Client: Which surface of the target does the binder cover?

Consultant: A mostly helical patch, with an adjoining loop, on a sequence from Pseudomonadota preprotein translocase subunit SecD. The structures and effects here come from a prediction model and may not match real binding.

Client: The target is: MKANELLPDHADSREINGVVVRKGTVGAFLINAKVWLDSSSDSTQHQQAERDMVESLPALRALGFLDVFAARDPALQKLIDSV

The starting antibody Fv is: VH: QVQLQESGAELVRPGASVKLSCKASGYTVELYPMNWVKQRPGQGLEWIGNIRLADGKTNYNQKFKDKATLTVDKSSNTAYIQLSSPTSEDSAVYYCTRGLVSLDYWGQGTTLTVSA VL: DIQLTQSPALMSASPGEKVTMTCSASSSVDMVYWYQQKPRSSPKPWIYLTSRLASGVPARFSGSGSGTSYSLTISSMEAEDAATYYCQQVDNNLFTFGGGTKLELK

The two are predicted to dock like this:
């Protein structure tokens, strides 16, 4: 399956198993995880990255992403498992 | 933004059941468990347990398993702690606090006094 | 169950002194969090992920450690730093606090 077969170029989201999944969810999660882990991020950046990751976790689970992948960083994995 | 509003101070007699509340707003309440923390006068912090507002799933400190009951009213975004058969040992400040791995926002605390 | 033991339970420091307090875990943990509490106030997040300062925390504070041994350090004591400090960890959705270190101004 190619990306445009899952979401056409003009569509921004799709419902999967009752959860709305937006285009770019995995990419945004990865960007937020890097900010969350980056020791040069201030506490405001850290908190915003955490909120955005927590809010996207239902979509990642609906995609089955976490059935295949886990975080290498133990603090990040503990955050993921706590949601 | 994030607001945790706890109920007012309570004075109860031993054995009289008591229920304290914490109303949450300013965030996606369903995604964050609500934690309860006890602090006796001049003493340290004790984690009682938490509850997920989405489904009411609870985790308890074993010490409080038979003392505290955590519940939620999802329609009002309000978490509750009920203390069974209170004694003077239950006189404390009770905090509600939000958090997944850390406790990042705290209510103002509710003082419970159990007087003989 | 993981137990956190804070040492010392009570300490004093004069302005300008370096302060170090410890948090010891009964078994290895991934990280700890620190809270500052002043009388009649809710605890405030102070240090997260072992070593990172919460918003508004002065740069004289630092945190370090790994495994079973963690510390909070104040490079130069100030009067406003007098408070009780608690460490916290979470494991298997169970939160544990240390007993606290009360820091007094000498």
């Amino acid at each position: 399956m190619k990306a445009n077969e899952l979401l056409p170029d003009h569509a921004d989201s799709r419902e999967i198993n009752g959860v709305v999944v937006r285009k770019g969810t995995v990419g945004a999660f990865l960007i937020n995880a890097k900010v969350w882990l980056d020791s040069s991020s201030d506490s405001t950046q850290h908190q915003q990255a955490e909120r955005d990751m927590v809010e996207s976790l239902p979509a990642l689970r609906a995609l089955g992403f976490l059935d295949v992948f886990a975080a290498r960083d133990p603090a990040l994995q503990k955050l993921i498992d706590s949601v | 933004q994030v607001q945790l509003q706890e109920s007012g101070a309570e004075l109860v007699r031993p054995g009289a059941s008591v229920k304290l509340s914490c109303k949450a707003s300013g965030y996606t309440v369903e995604l964050y468990p609500m934690n309860w923390v006890k602090q006796r006068p001049g003493q340290g912090l004790e984690w009682i347990g938490n509850i997920r507002l989405a489904d009411g799933k609870t985790n308890y400190n074993q010490k409080f398993k038979d003392k505290a009951t955590l519940t939620v009213d999802k329609s009002s975004n309000t978490a509750y702690i009920q203390l069974s058969s209170p004694t003077s040992e239950d006189s404390a400040v009770y905090y509600c606090t939000r958090g997944l791995v850390s406790l990042d926002y705290w209510g103002q605390g509710t003082t419970l006094t159990v007087s003989a | 169950d993981i137990q956190l033991t804070q040492s010392p339970a009570l300490m004093s420091a004069s302005p300008g002194e370096k302060v170090t307090m410890t948090c010891s875990a009964s078994s290895s943990v991934d990280m700890v969090y620190w809270y500052q509490q002043k009388p009649r106030s809710s605890p405030k997040p102070w240090i997260y992920l072992t070593s990172r300062l919460a918003s508004g925390v002065p740069a004289r504070f630092s945190g370090s450690g790994s495994g079973t041994s963690y510390s909070l350090t104040i490079s130069s004591m100030e009067a406003e730093d007098a408070a009780t400090y608690y460490c916290q960890q979470v494991d298997n959705n169970l939160f544990t606090f240390g007993g606290g270190t009360k820091l007094e101004l000498k």

Consultant: Numbering runs sequentially along each chain. Residues without a heavy-chain or light-chain label are the target's.

Client: Heavy-chain Val101, in CDR-H3, rests against Lys78 and Leu79. Does Val101Ile strengthen binding?

Consultant: Yes, in the prediction, so this candidate becomes the working design. Isoleucine keeps both contacts and reaches Trp36, probably burying more hydrophobic surface.

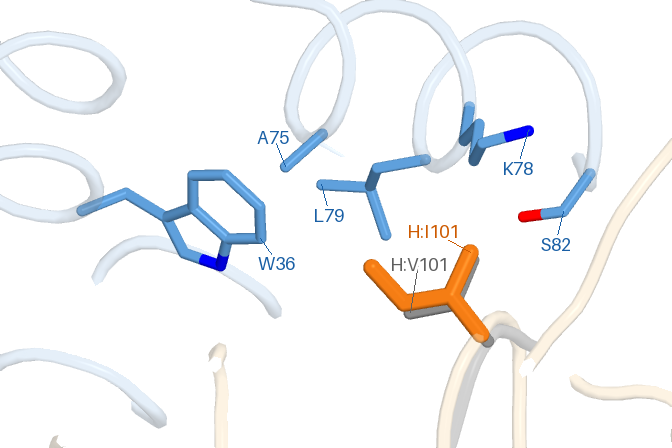
Heavy-chain Val101Ile near Trp36, Lys78 and Leu79, with the old side chain gray, the new orange and target residues blue. Throughout, dashed lines are the polar contacts of just the one model drawn; the description keeps to bonds found in a majority of the models.

Client: Light-chain Leu53 grazes Ser43, and light-chain Val90 hydrogen-bonds to Lys78 through its backbone. Do Leu53Trp and Val90Gln improve binding?

Consultant: Yes, predicted binding goes up, and both carry forward. Tryptophan still only grazes Ser43. Glutamine keeps the backbone bond, lies against Lys78 and hydrogen-bonds to Ser82, making it the likelier contributor.

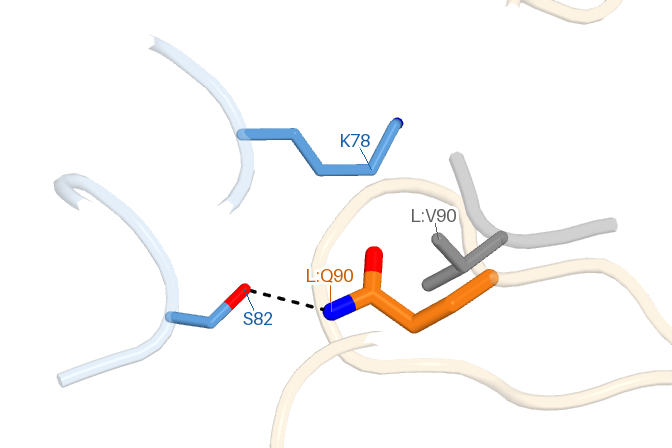
Light-chain Val90Gln beside Lys78 and Ser82.

Client: Heavy-chain Ile101 touches Trp36 and Lys78, while heavy-chain Asp104 sits near the like-charged Glu50. Tighter or looser after Ile101Phe and Asp104Ile?

Consultant: Much looser, as modelled. Phenylalanine touches Trp36, Lys78 and Leu79, and isoleucine meets Gln47, but heavy-chain Thr28 loses its hydrogen bond to Glu55. The ring may shift the fit, though either mutation could be responsible.

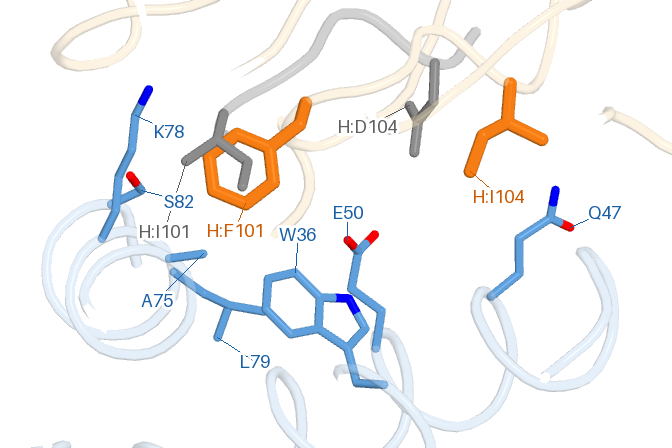
Heavy-chain Ile101Phe and Asp104Ile with Trp36, Gln47, Glu50, Lys78 and Leu79.

Client: Heavy-chain Leu31 contacts Val54 and Glu55, and light-chain Gln90 bonds to Lys78 and Ser82. Do Leu31Asp and Gln90Glu cost us anything?

Consultant: Yes, a large predicted loss. Glutamate forms a salt bridge with Lys78 but gives up Ser82. Aspartate puts negative charge beside Glu55, which probably repels it.

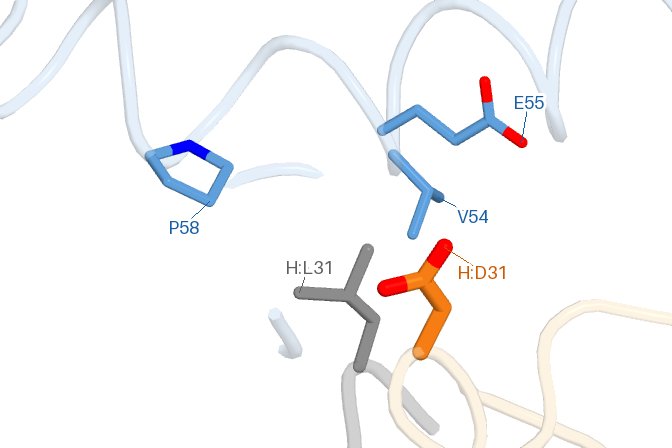
Heavy-chain Leu31Asp beside Val54, Glu55 and Pro58.

Client: Heavy-chain Leu100 nestles among Val54, Leu79, Ser82 and Val83, and heavy-chain Tyr105 brushes Gln47. Will Leu100Ile and Tyr105Asn engage the target more strongly?

Consultant: No, about as strongly in the model, so neither is kept. Isoleucine, similarly sized and hydrophobic, meets the same residues. Asparagine makes no lasting contact, but there is little to lose there.

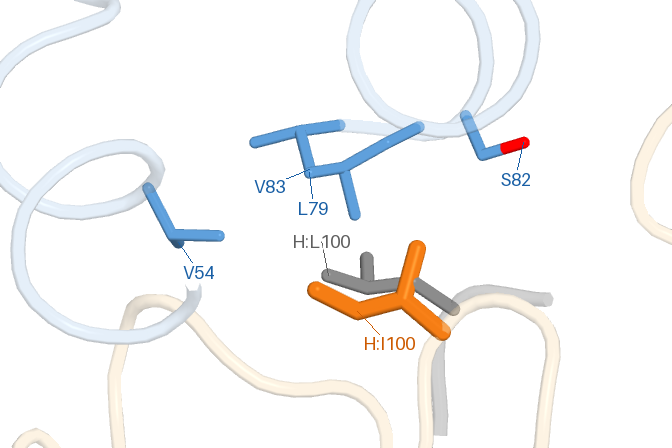
Heavy-chain Leu100Ile among Val54, Leu79, Ser82 and Val83.

Client: If heavy-chain Ile101, against Trp36 and Lys78, and heavy-chain Tyr105, skimming Gln47, changed through Ile101Tyr and Tyr105Val, would binding get stronger?

Consultant: No, it is expected to weaken sharply. The model cannot place the binder reliably, so contacts offer no explanation. A second ring at this position faring badly hints at limited room.

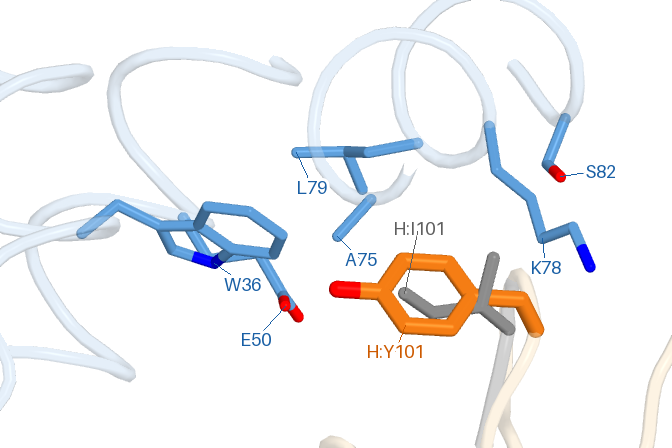
Heavy-chain Ile101Tyr with Trp36, Lys78 and Leu79.

Client: In CDR-H1, heavy-chain Leu31 and Tyr32 both touch Val54, the leucine also Glu55. Do Leu31Ile and Tyr32Leu strengthen binding?

Consultant: No, predicted binding gets weaker. Those contacts persist and isoleucine adds Arg51, but heavy-chain Thr28 loses Glu55 and heavy-chain Leu100 leaves Leu79 and Val83. The new shapes seem to reseat the heavy chain.

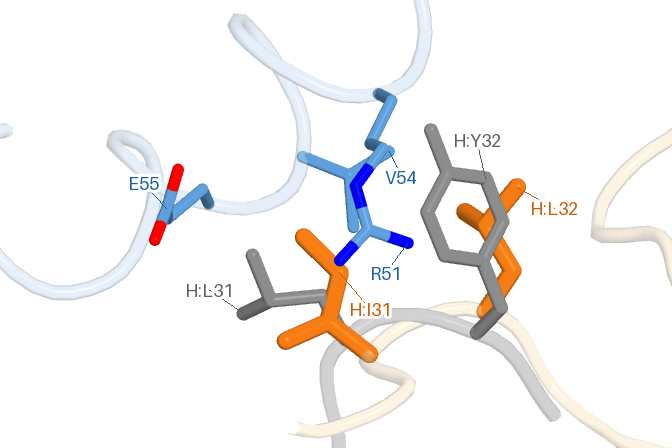
Heavy-chain Leu31Ile and Tyr32Leu near Arg51, Val54 and Glu55, with the old binder laid onto the new pose.

Client: Light-chain Gln90 lies along Lys78 and bonds to Ser82. Does Gln90Thr make the binder bind better?

Consultant: No, it is predicted to bind worse. Only the backbone bond to Lys78 survives. Threonine is probably too short to make either side-chain contact.

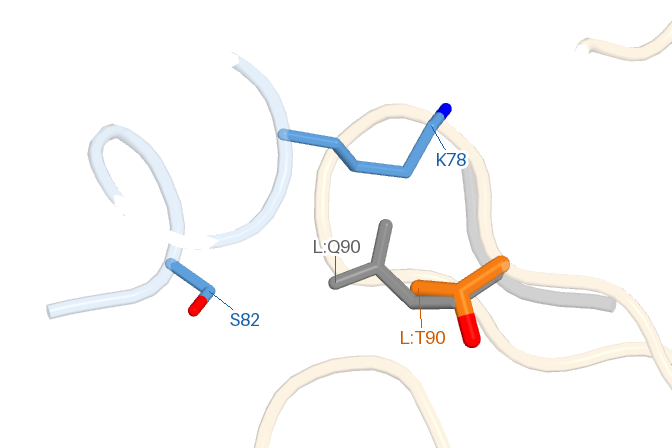
Light-chain Gln90Thr beside Lys78 and Ser82.

Client: Heavy-chain Leu31 covers Val54 and Glu55. Light-chain Arg52 hydrogen-bonds to the backbone of Trp36, Leu37 and Asp38, and touches Ser39. Tighter or looser after Leu31Gly and Arg52Leu?

Consultant: Far looser, by prediction. Glycine hardly reaches Val54, and leucine keeps only Ser39, since its side chain cannot donate hydrogen bonds. Both losses plausibly matter.

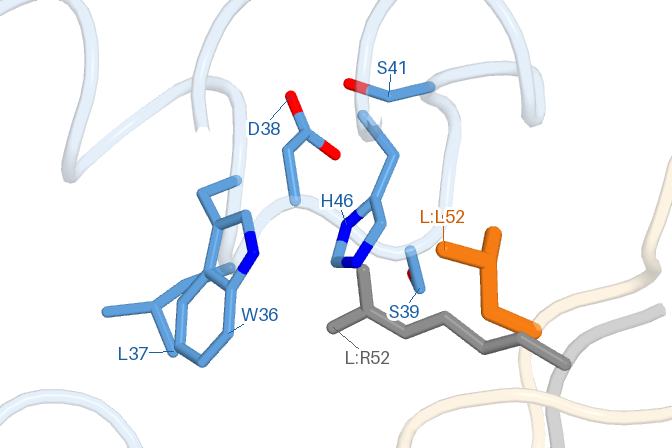
Light-chain Arg52Leu near Trp36, Leu37, Asp38 and Ser39.

Client: Heavy-chain Arg52 just brushes Val83, and light-chain Met31 rests on Ala75 and Lys78. Do Arg52Lys and Met31Glu cost any binding?

Consultant: No, the model shows a gain, and both join the working design. Lysine hydrogen-bonds to Val83's backbone. Glutamate keeps Ala75 and pairs with Lys78, as light-chain Asp91 loses its own salt bridge there. Heavy-chain Leu100's backbone and light-chain Asn93 gain bonds to Ser82. Better polar pairing probably helps, but the credit cannot be divided.

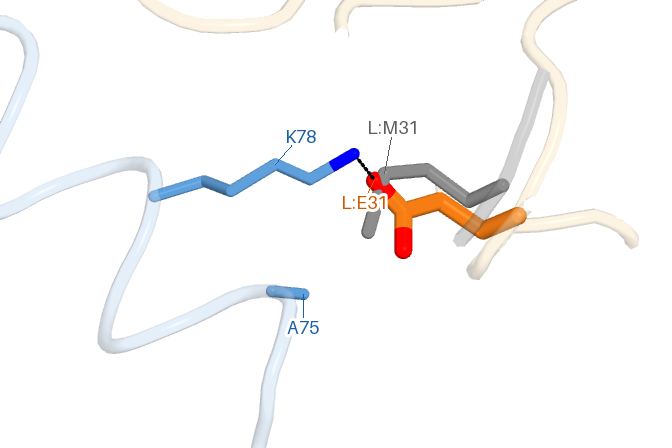
Light-chain Met31Glu beside Ala75 and Lys78.

Client: Light-chain Leu49 leans on Trp36, and light-chain Asn93 bonds to Ser82. Will Leu49Val and Asn93Arg engage the target more strongly?

Consultant: No, much less strongly in the prediction. Valine only grazes His46, and arginine bonds to Asp81's backbone instead of Ser82. Heavy-chain Ile101 also leaves Trp36, so uncovering that ring may be costly.

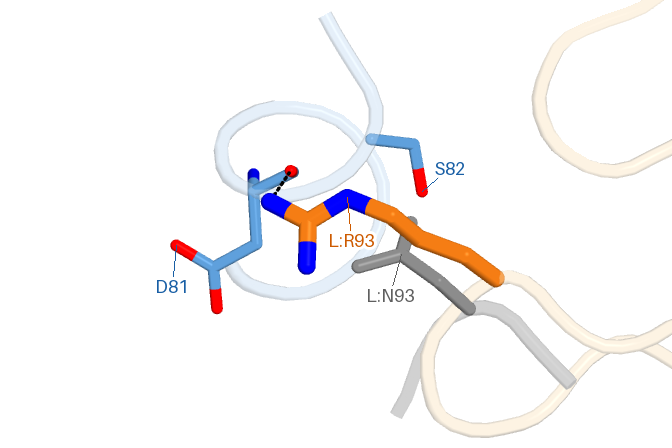
Light-chain Asn93Arg near Asp81 and Ser82.

Client: Heavy-chain Tyr105 now has no stable contact, while light-chain framework Tyr48 lies against Ser43 and His46. With Tyr105Leu and Tyr48Ile, would binding get stronger?

Consultant: No, it would be expected to weaken. Leucine finds no steady partner, isoleucine scarcely meets His46, and light-chain Asn93 loses Ser82. Which change matters is unclear.

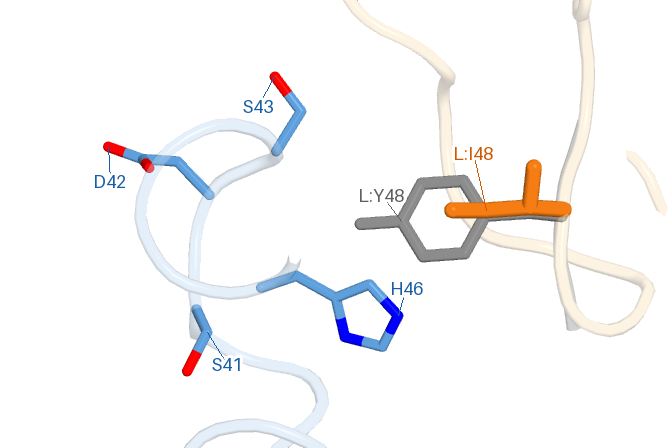
Light-chain Tyr48Ile near Ser43 and His46.

Client: Heavy-chain Tyr32 touches Val54, and heavy-chain Lys52 bonds to Val83's backbone. Do Tyr32His and Lys52Ser strengthen binding?

Consultant: No, predicted binding is far weaker, with no dependable arrangement to inspect. Serine may be too short to reach Val83, but that is conjecture.

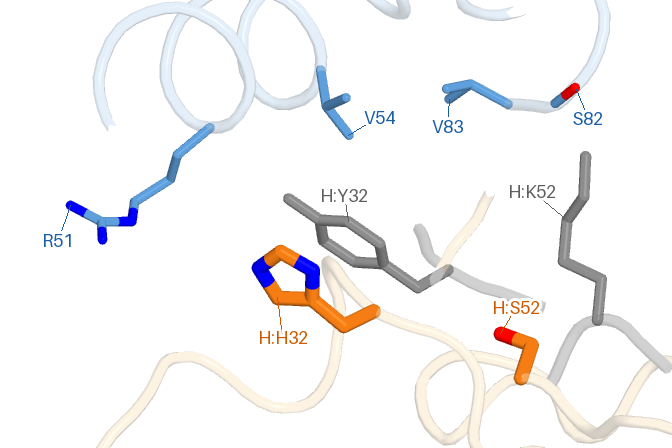
Heavy-chain Tyr32His and Lys52Ser with Val54, Ser82 and Val83.

Client: Heavy-chain Leu31 now spans Val54, Glu55, Pro58 and Val83. Light-chain Glu31 touches Ala75 and pairs with Lys78. Do Leu31Trp and Glu31Leu improve binding?

Consultant: No, modelled binding is worse. Tryptophan keeps only Val83, perhaps being too bulky to settle in. Leucine keeps Ala75 but cannot form the salt bridge, though light-chain Asp91 regains one.

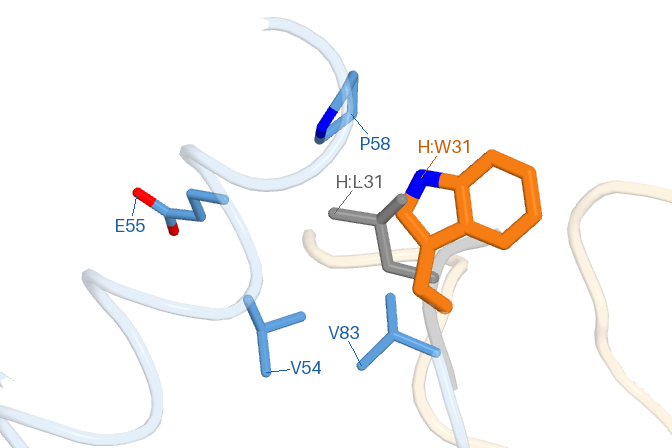
Heavy-chain Leu31Trp among Val54, Glu55, Pro58 and Val83.

Client: Light-chain Tyr48 contacts Ser43 and His46, and light-chain Gln90 bonds to Lys78 and Ser82. Tighter or looser after Tyr48Asn and Gln90Tyr?

Consultant: Neither, really, in the model, and the working design stands. Asparagine makes no lasting contact. The new tyrosine loses Ser82 but keeps the backbone bond and lies against Lys78, which may compensate. The ring at light-chain position 48 is apparently not essential.

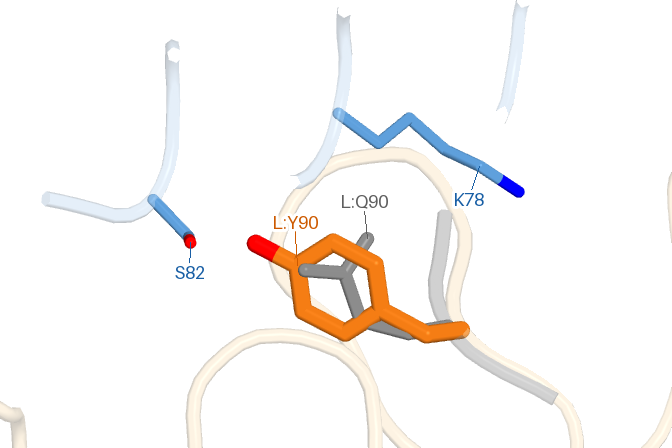
Light-chain Gln90Tyr beside Lys78 and Ser82.

Client: Light-chain Asp30 touches Pro74 and forms a salt bridge with Lys78, and light-chain Asn93 bonds to Ser82. Do Asp30Glu and Asn93Asp cost us anything?

Consultant: Predicted binding holds, but without a gain neither is kept. Glutamate retains only Pro74, and aspartate skims Asp81 and Ser82. Light-chain Glu31 may be partner enough for Lys78.

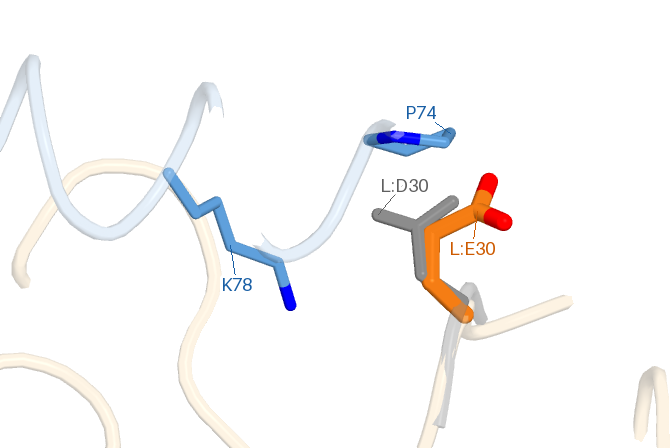
Light-chain Asp30Glu near Pro74 and Lys78.

Client: Light-chain Arg52 bonds to the backbone from Trp36 to Asp38. Will Arg52Tyr engage the target more strongly?

Consultant: No, far less strongly, as computed. Tyrosine bonds only to Leu37's backbone and touches Ser39. One hydroxyl apparently cannot replace arginine's spread of hydrogen-bond donors.

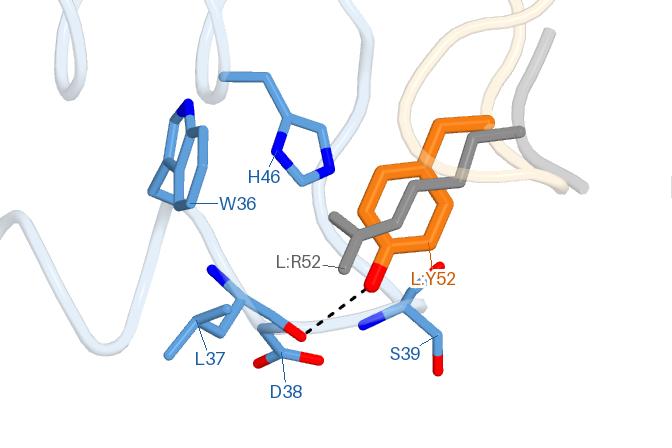
Light-chain Arg52Tyr near Trp36, Leu37, Asp38 and Ser39.

Client: Heavy-chain Lys52 bonds to the backbone of Val83, the last residue shown. With Lys52Trp, would binding get stronger?

Consultant: No, it is predicted to weaken. Tryptophan rests on Val83 without the bond, and heavy-chain Thr28 and Tyr32 lose Glu55 and Val54. A slender donor seems to suit this spot better than a bulky ring.

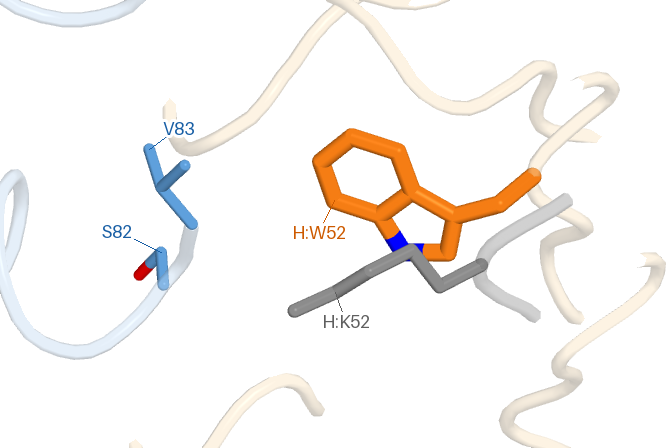
Heavy-chain Lys52Trp beside Ser82 and Val83.

Client: Which design is best overall?

Consultant: The one with heavy-chain Arg52Lys and Val101Ile and light-chain Met31Glu, Leu53Trp and Val90Gln. It has a confidently modelled interface and is predicted to bind far better than the start.

Its sequence is: VH: QVQLQESGAELVRPGASVKLSCKASGYTVELYPMNWVKQRPGQGLEWIGNIKLADGKTNYNQKFKDKATLTVDKSSNTAYIQLSSPTSEDSAVYYCTRGLISLDYWGQGTTLTVSA VL: DIQLTQSPALMSASPGEKVTMTCSASSSVDEVYWYQQKPRSSPKPWIYLTSRWASGVPARFSGSGSGTSYSLTISSMEAEDAATYYCQQQDNNLFTFGGGTKLELK

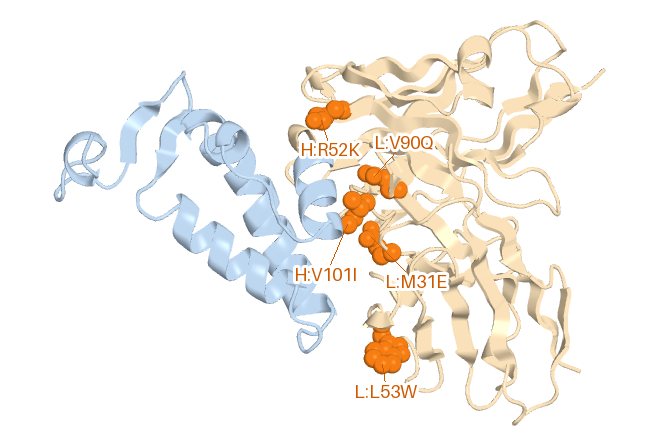
The final complex, target pale blue and binder pale orange, with side chains that differ from the start as orange spheres.

Client: What does this target want from a binder?

Consultant: The predictions favor medium-sized aliphatic side chains on its hydrophobic patches: heavy-chain Ile101 and light-chain Leu49 at Trp36, heavy-chain Leu31 at Val54, and leucine or isoleucine at heavy-chain position 100, by Leu79 and Val83. Heavy-chain Tyr32 and Thr28 complete the hold on Val54 and Glu55.

They also favor long hydrogen-bond donors facing the target's backbone: light-chain Arg52 above all, and heavy-chain Lys52. Lys78 suits a nearby acid, such as light-chain Glu31, and a long neutral side chain, such as light-chain Gln90.

Single mutations argue against tyrosine at light-chain position 52, tryptophan at heavy-chain position 52 and threonine at light-chain position 90. Less certainly, since they come paired with other mutations, the predictions disfavor rings at heavy-chain position 101, shortening light-chain Leu49, and acidic, tiny or bulky replacements for heavy-chain Leu31.